Reading a nanobody interface against a DUF5511 family protein

The target is a DUF5511 family protein from the Terrabacteria group, or possibly one domain of it. The binder is a 124-residue nanobody.

Target sequence: MSKESAGNLYFIEFVDVSKQSIHLWDFIDNKKSIYIGTPEEIKFYNAAFEEAMEYNIYLFVEYDTDNKSIVH

Starting binder: QVQLQESGGGLVQAGGSLRLSCAASGRTFSIYYMGWFRQAPGKEREFVAAVRLIDGKTYYADSVKGRFTISRDNAKNTVFLQMNSLKPEDTAVYYCAGFVLVSRRGFSILYIYWGKGTQVTVSS

In silico complex, binder last:
């Protein structure tokens, strides 16, 4: 049923700056993915994630599993 | 800047039906998805259903497929969850969720906003 995974919601579990990675969870299909990003991307998402943790806010992205890319 | 108001919860016998509503207000033009999560006592909040507002594409947790239907009104500010064939294990607080898209420097994030929740109790 995840043929729509090219636009599925993925929860940002955490950002690992040292590995330039974002750990994602598709809570609909119960799948996990690790997105490796550019330094600029990781810096952006890490800043957003740290702010979200301060305010107890959950963050998501649309993630295309076929292309292994965050939809913008 | 987004407020979500649920209604329609209550007590129902197993096999019965309920219809939940969630009205969004505030900066609703930024809401990209709306949906429902639920939380039973002692359990983690879990996904139930969602609709992508631009095209109406729907998503369901396996546990509710075929029994629950998510829909929206024409203005895309209100979503409904039609819950049929209810079971005692559907007992939970149901939370409306709105996913707000924010884009900065070409990078996009969806933030989730929660309603206050509405209790659904299914007795056997």
């Amino acid at each position: 049923m995840s043929k729509e995974s090219a636009g599925n919601l993925y929860f940002i579990e955490f950002v690992d700056v040292s590995k330039q990675s974002i750990h994602l969870w598709d809570f609909i299909d119960n799948k996990k993915s690790i997105y490796i990003g550019t330094p600029e991307e990781i810096k952006f998402y890490n800043a957003a994630f740290e702010e979200a943790m301060e305010y107890n806010i959950y963050l998501f992205v649309e993630y295309d599993t076929d292309n292994k890319s965050i939809v913008h | 800047q987004v407020q979500l108001q649920e209604s329609g919860g209550g007590l129902v016998q197993a096999g019965g039906s309920l219809r939940l509503s969630c009205a969004a207000s505030g900066r609703t033009f930024s809401i990209y998805y709306m949906g429902w999560f639920r939380q039973a006592p002692g359990k983690e909040r879990e996904f139930v259903a969602a609709v992508r507002l631009i095209d109406g594409k729907t998503y369901y947790a396996d546990s509710v497929k075929g029994r629950f239907t998510i829909s929206r009104d024409n203005a895309k500010n209100t979503v409904f969850l039609q819950m049929n064939s209810l079971k005692p294990e559907d007992t939970a607080v149901y939370y409306c969720a709105g996913f707000v898209l924010v884009s900065r420097r070409g990078f996009s994030i969806l933030y989730i906003y929660w309603g206050k929740g509405t209790q659904v109790t299914v007795s056997s």

The target's site includes a helical face (Glu40, Glu41, Phe44, Tyr45), strand residues (Leu9 and Leu59 to Glu62) and loop residues (Phe27, Ile28, His72). Numbering runs sequentially along each chain rather than by an antibody scheme. All structures and binding outcomes here are computed, and none has been measured. Each variant carries substitutions in the binder and is compared with the reference, the best design so far.

1. Do Phe107 to Tyr and Ile109 to Val, both in CDR3, make a better binder? Result: No, a poorer one is predicted. Val109 keeps its helix and strand contacts, but Tyr107 loses the target's Tyr45. Binder Leu110 also leaves target Val61, so looser packing may outweigh a new backbone hydrogen bond to target Tyr58.

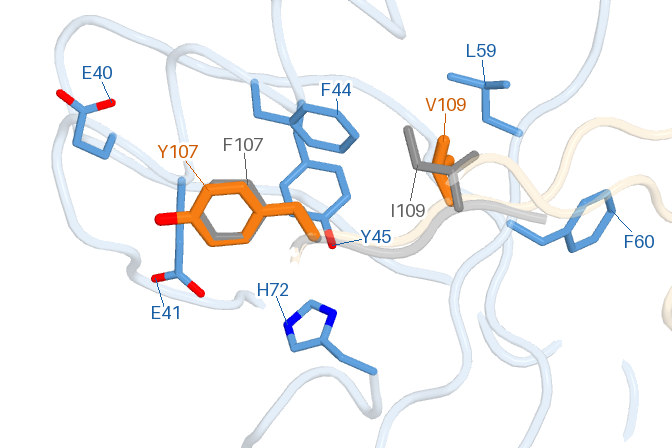
Phe107 to Tyr and Ile109 to Val near target Phe44, Tyr45 and Leu59, with old side chains gray, new ones orange and target residues blue. In every panel, a dashed line is a polar contact in that particular model; the discussion ignores those that don't recur across predictions.

2. What do Lys57 to Tyr in CDR2 and Ser108 to His in CDR3 do to the interaction? Result: They loosen it in the model. Tyr57 gains contacts near the target's N-terminus, while His108 trades a backbone hydrogen bond to target His72 for packing. That bond may matter, but the two effects cannot be separated.

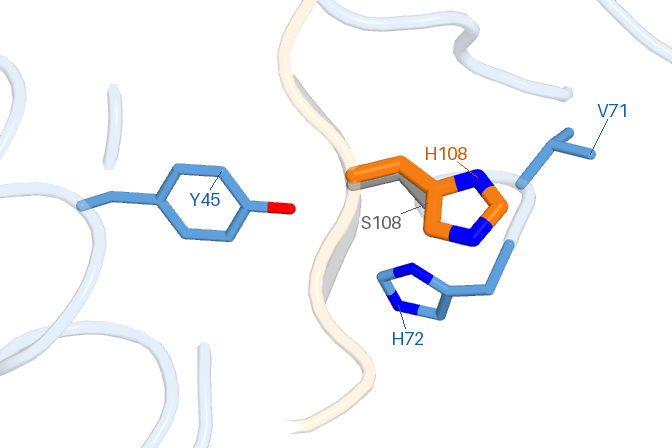
Ser108 to His beside target Tyr45, Val71 and His72.

3. With Tyr33 to Ser in CDR1 and Ser108 to Asp, does the binder become less sticky? Result: Yes, far less by prediction, and no reliable complex emerges. Serine removes a ring that rested on target Leu9 and Glu62, and aspartate brings negative charge toward an acidic helix. Either could contribute.

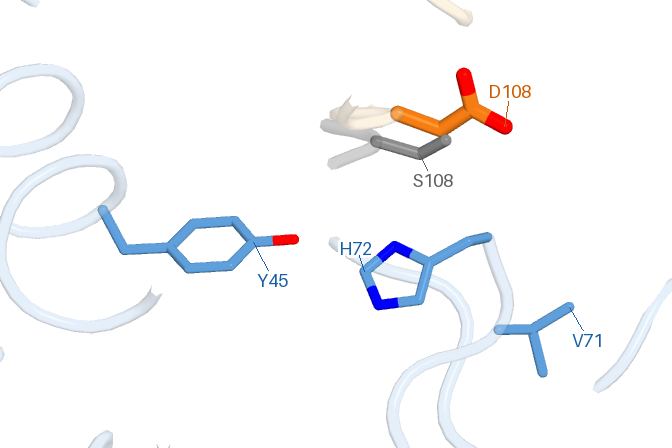
Ser108 to Asp beside target Tyr45, Val71 and His72.

4. Do Tyr59 to Pro in CDR2 and Phe107 to Trp favor or disfavor binding? Result: They favor predicted binding, and both enter the reference. Pro59 still touches target Ile28, and Trp107 spreads a larger ring over the same helical patch. New hydrogen bonds, from binder Tyr32 to target Glu62 and from binder Lys57 to target Gly7 and Asn8, may also help.

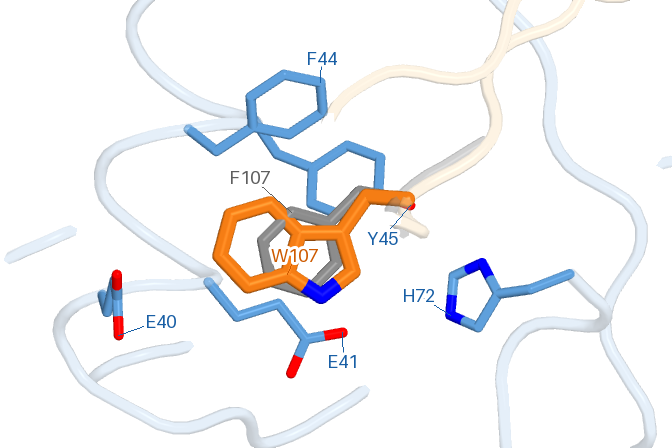
Phe107 to Trp among target Glu40, Glu41, Phe44, Tyr45 and His72.

5. Do Trp107 to Tyr and Ser108 to Thr help or hurt? Result: They are predicted to hurt greatly. The smaller ring loses target Glu40, although Thr108 adds hydrogen bonds to target Val71 and His72. These contacts do not explain so large a drop.

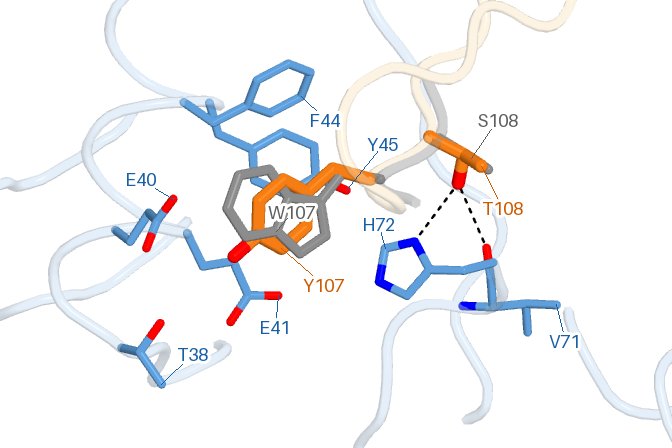
Trp107 to Tyr and Ser108 to Thr near target Glu40, Phe44, Tyr45 and His72.

6. How is complex formation affected when Tyr32 to Arg, in CDR1, accompanies Trp107 to Tyr and Ser108 to Thr? Result: It is predicted to be favored, and all three carry forward. Arg32 replaces a neutral hydrogen bond to target Glu62 with a salt bridge. Only this substitution differs from the previous variant, so it earns the credit, probably through charge pairing.

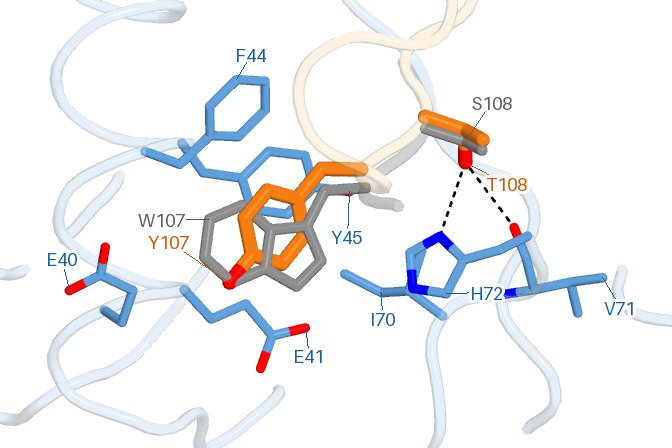
Trp107 to Tyr and Ser108 to Thr near target Glu41, Tyr45, Val71 and His72.

7. Is the variant with Tyr33 to Asn and, in CDR3, Arg104 to Asn a better binder? Result: No, the models put it on par, and the reference stays. Asn33 only grazes target Leu9 and Glu62, while Asn104 still meets target Phe44. Binder Leu110 gains contact with Glu62, perhaps compensating for the missing ring.

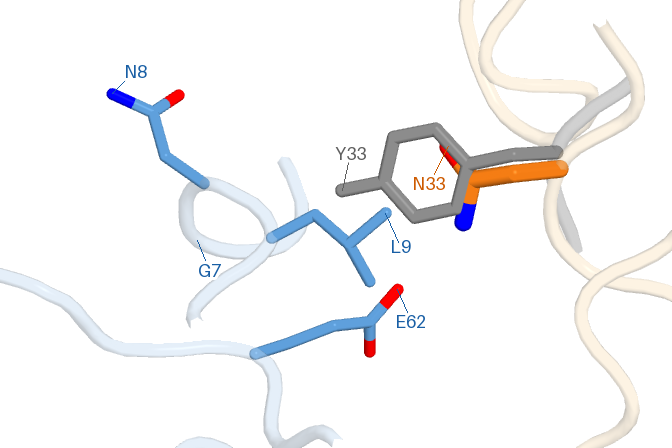
Tyr33 to Asn beside target Leu9 and Glu62.

8. What do Arg32 to Ser, Tyr33 to His and Thr108 to Ala do to the interaction? Result: They are expected to loosen it. His33 preserves the tyrosine's contacts, but Ser32 gives up the salt bridge to target Glu62. Ala108, lacking a hydroxyl, keeps only its backbone hydrogen bonds. Both losses are plausible causes.

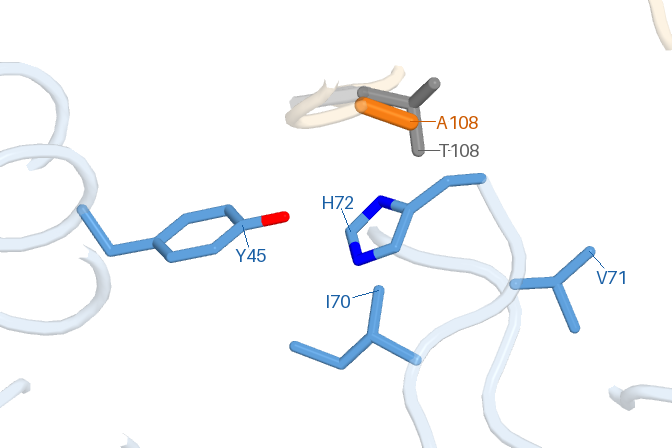
Thr108 to Ala beside target Tyr45, Val71 and His72.

9. Do Arg52 to Ser in CDR2 and Phe99 to Arg in CDR3 make the binder less sticky? Result: Yes, much less in the prediction, which finds no dependable placement. Arg52 had hydrogen-bonded to the backbone of target Gly7, and Phe99 lay against target Leu9, Phe27 and Phe60. Burying a charge in that oily patch is probably costly.

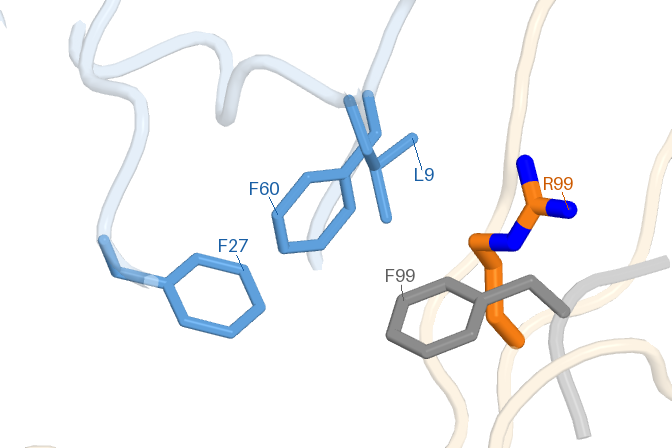
Phe99 to Arg among target Leu9, Phe27 and Phe60.

10. Do Tyr107 to Leu, Leu110 to Phe and Tyr111 to Glu, all in CDR3, favor or disfavor binding? Result: They disfavor modeled binding. Phe110 keeps its backbone pairing with target Phe60, but Leu107 loses target Tyr45 and Glu111 loses target Leu59, a nonpolar partner ill suited to a carboxylate. The binder's Arg32 salt bridge also disappears.

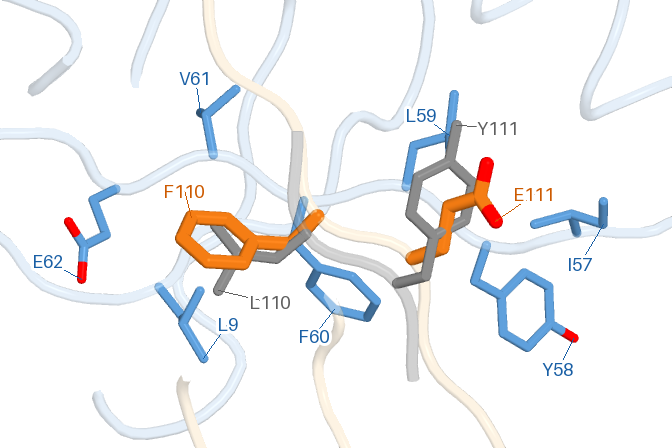
Leu110 to Phe and Tyr111 to Glu along target Ile57 to Glu62.

11. Do Arg32 to Glu and Arg104 to Leu help or hurt? Result: They hurt predicted binding badly. Leu104 still rests on target Phe44, whereas Glu32 places a negative charge beside target Glu62. Turning attraction into repulsion is the likelier cause.

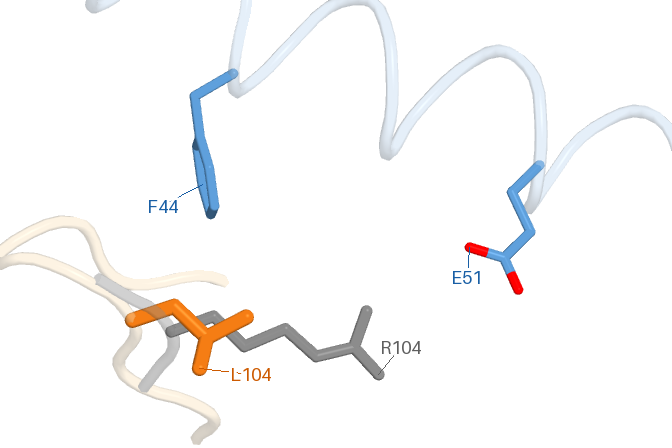
Arg104 to Leu with target Phe44 and Glu51.

12. How do Pro59 to Tyr and, in CDR3, Leu101 to Ala affect complex formation? Result: The models favor it, and both join the reference. The restored Tyr59 touches target Ile28 and now hydrogen-bonds to target Asn8, while binder Tyr33 gains a bond to the backbone of target Gly7. These may outweigh the side-chain hydrogen bonds lost by binder Thr108. Position 101 makes no steady contact either way, though an indirect effect is possible.

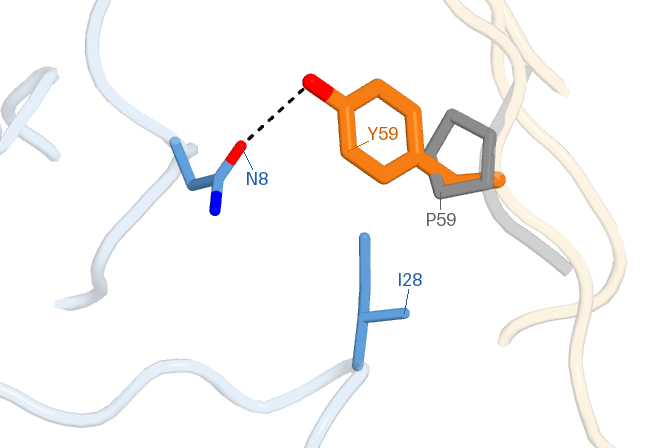
Pro59 to Tyr beside target Asn8 and Ile28.

13. Do Phe99 to Ile, Ile109 to Phe and Ile112 to Leu, all in CDR3, make a better binder? Result: No, a far poorer one is predicted. Phe109 reaches target Ala48 and Leu112 engages target Tyr58, but Ile99 loses target Phe60. Hydrogen bonds to target Gly7 and Asn8 vanish too, suggesting that the reshaped hydrophobic residues shift the binder's seating.

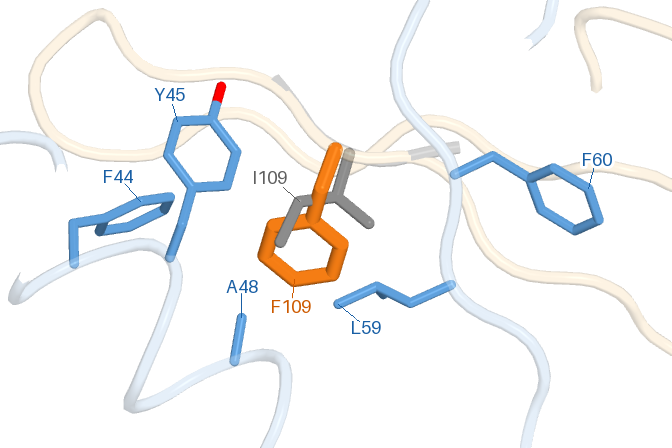
Ile109 to Phe among target Phe44, Tyr45, Ala48 and Leu59.

14. What do Arg52 to Glu and Lys57 to Thr do to the interaction? Result: The computed interaction loosens. Glu52 loses the hydrogen bond to target Gly7 and sits near target Glu62, where like charges probably repel. Thr57 gives up only a glancing contact, though binder Tyr59 also loses its bond to target Asn8.

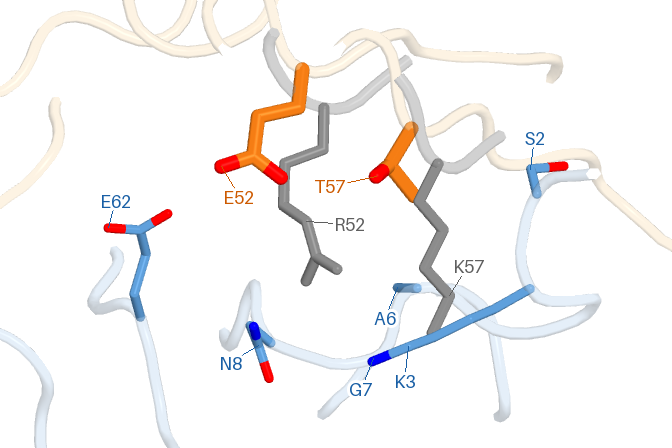
Arg52 to Glu and Lys57 to Thr near target Gly7, Asn8 and Glu62.

15. With Gly106 to Leu, Ile109 to Leu and Tyr111 to Asp in CDR3, does the binder become less sticky? Result: Yes, it is predicted to be far less so. Leu106 makes a backbone hydrogen bond to target His72, but Leu109 loses target Tyr45 and Leu59. Asp111 scarcely reaches the target, where tyrosine covered Ile57 and Leu59. Lost nonpolar packing probably dominates.

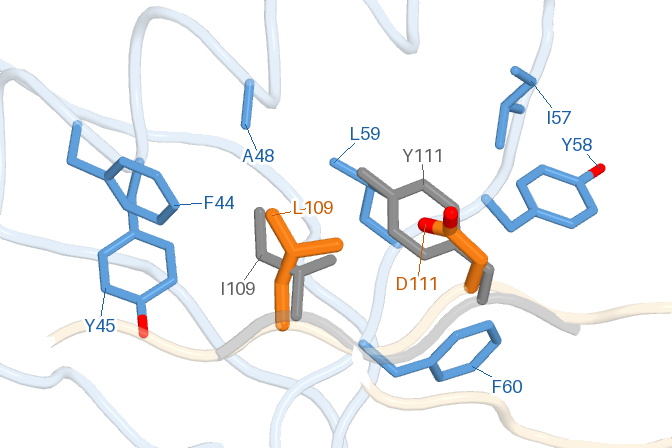
Ile109 to Leu and Tyr111 to Asp near target Phe44, Tyr45, Ile57 and Leu59.

16. Do Arg104 to Ile and Tyr107 to Asn favor or disfavor binding? Result: Neither, by prediction, so the reference stands. Ile104 keeps target Phe44, and Asn107 retains target Phe44 and Tyr45 while losing Glu41 and His72. A backbone hydrogen bond from binder Gly106 to His72 may offset this.

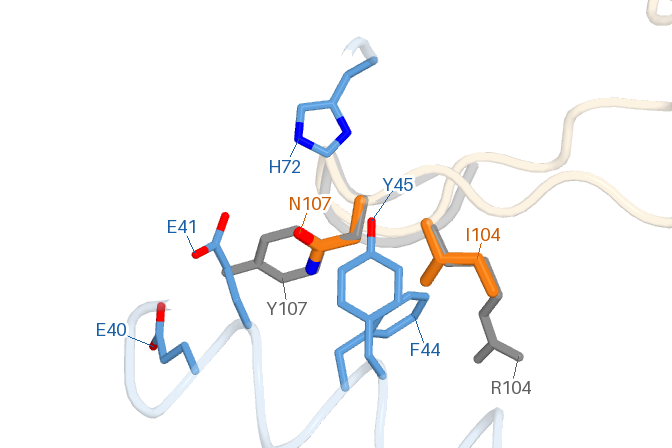
Arg104 to Ile and Tyr107 to Asn near target Glu41, Phe44, Tyr45 and His72.

17. Do Tyr107 to Glu and Leu110 to Asn help or hurt? Result: They hurt severely in the models, leaving no credible bound arrangement. Glu107 would face target Glu40 and Glu41, and Asn110 removes a nonpolar side chain from target Phe60 and Val61. Repulsion and lost packing could both contribute.

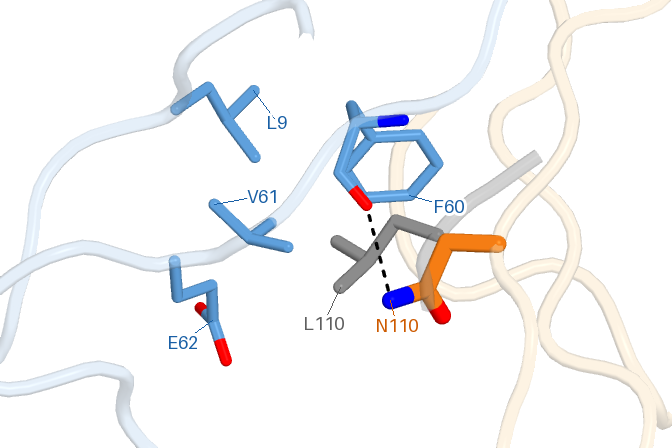
Leu110 to Asn beside target Phe60, Val61 and Glu62.

The best design overall is variant 12, which has a confidently modeled interface and is predicted to bind far better than the start. It carries Tyr32 to Arg, Leu101 to Ala, Phe107 to Tyr and Ser108 to Thr, with position 59 back at tyrosine.

Final binder: QVQLQESGGGLVQAGGSLRLSCAASGRTFSIRYMGWFRQAPGKEREFVAAVRLIDGKTYYADSVKGRFTISRDNAKNTVFLQMNSLKPEDTAVYYCAGFVAVSRRGYTILYIYWGKGTQVTVSS

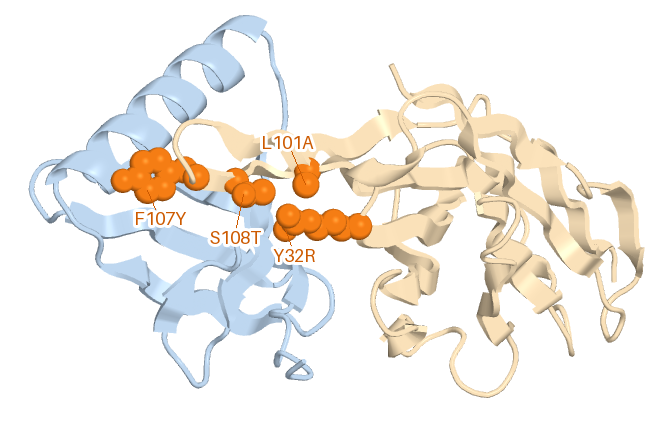
The whole final complex, with the target pale blue, the binder pale orange and side chains that differ from the start as orange spheres.

The predictions favor a largely hydrophobic CDR3. Binder Phe99, Ile109, Leu110, Tyr111 and Ile112 cover the target's strands and adjoining helix, with Leu110 pairing backbone to backbone with target Phe60. Framework Phe37 and Phe47 rest on target Phe27, though neither was varied.

Around that core, the models favor a positive side chain at binder position 32 to meet target Glu62, the clearest single gain. They also favor keeping binder Arg52 and Tyr59 as hydrogen-bond partners for target Gly7 and Asn8, and a small hydroxyl-bearing residue at 108. Binder positions 33, 104 and 107 appear more flexible, each accepting asparagine in a variant that held level.

The predictions argue against acidic residues at binder positions 32, 52, 107, 108 and 111, and against charge or reshaping in the hydrophobic core. Because those substitutions came in combinations, each warning is an inference.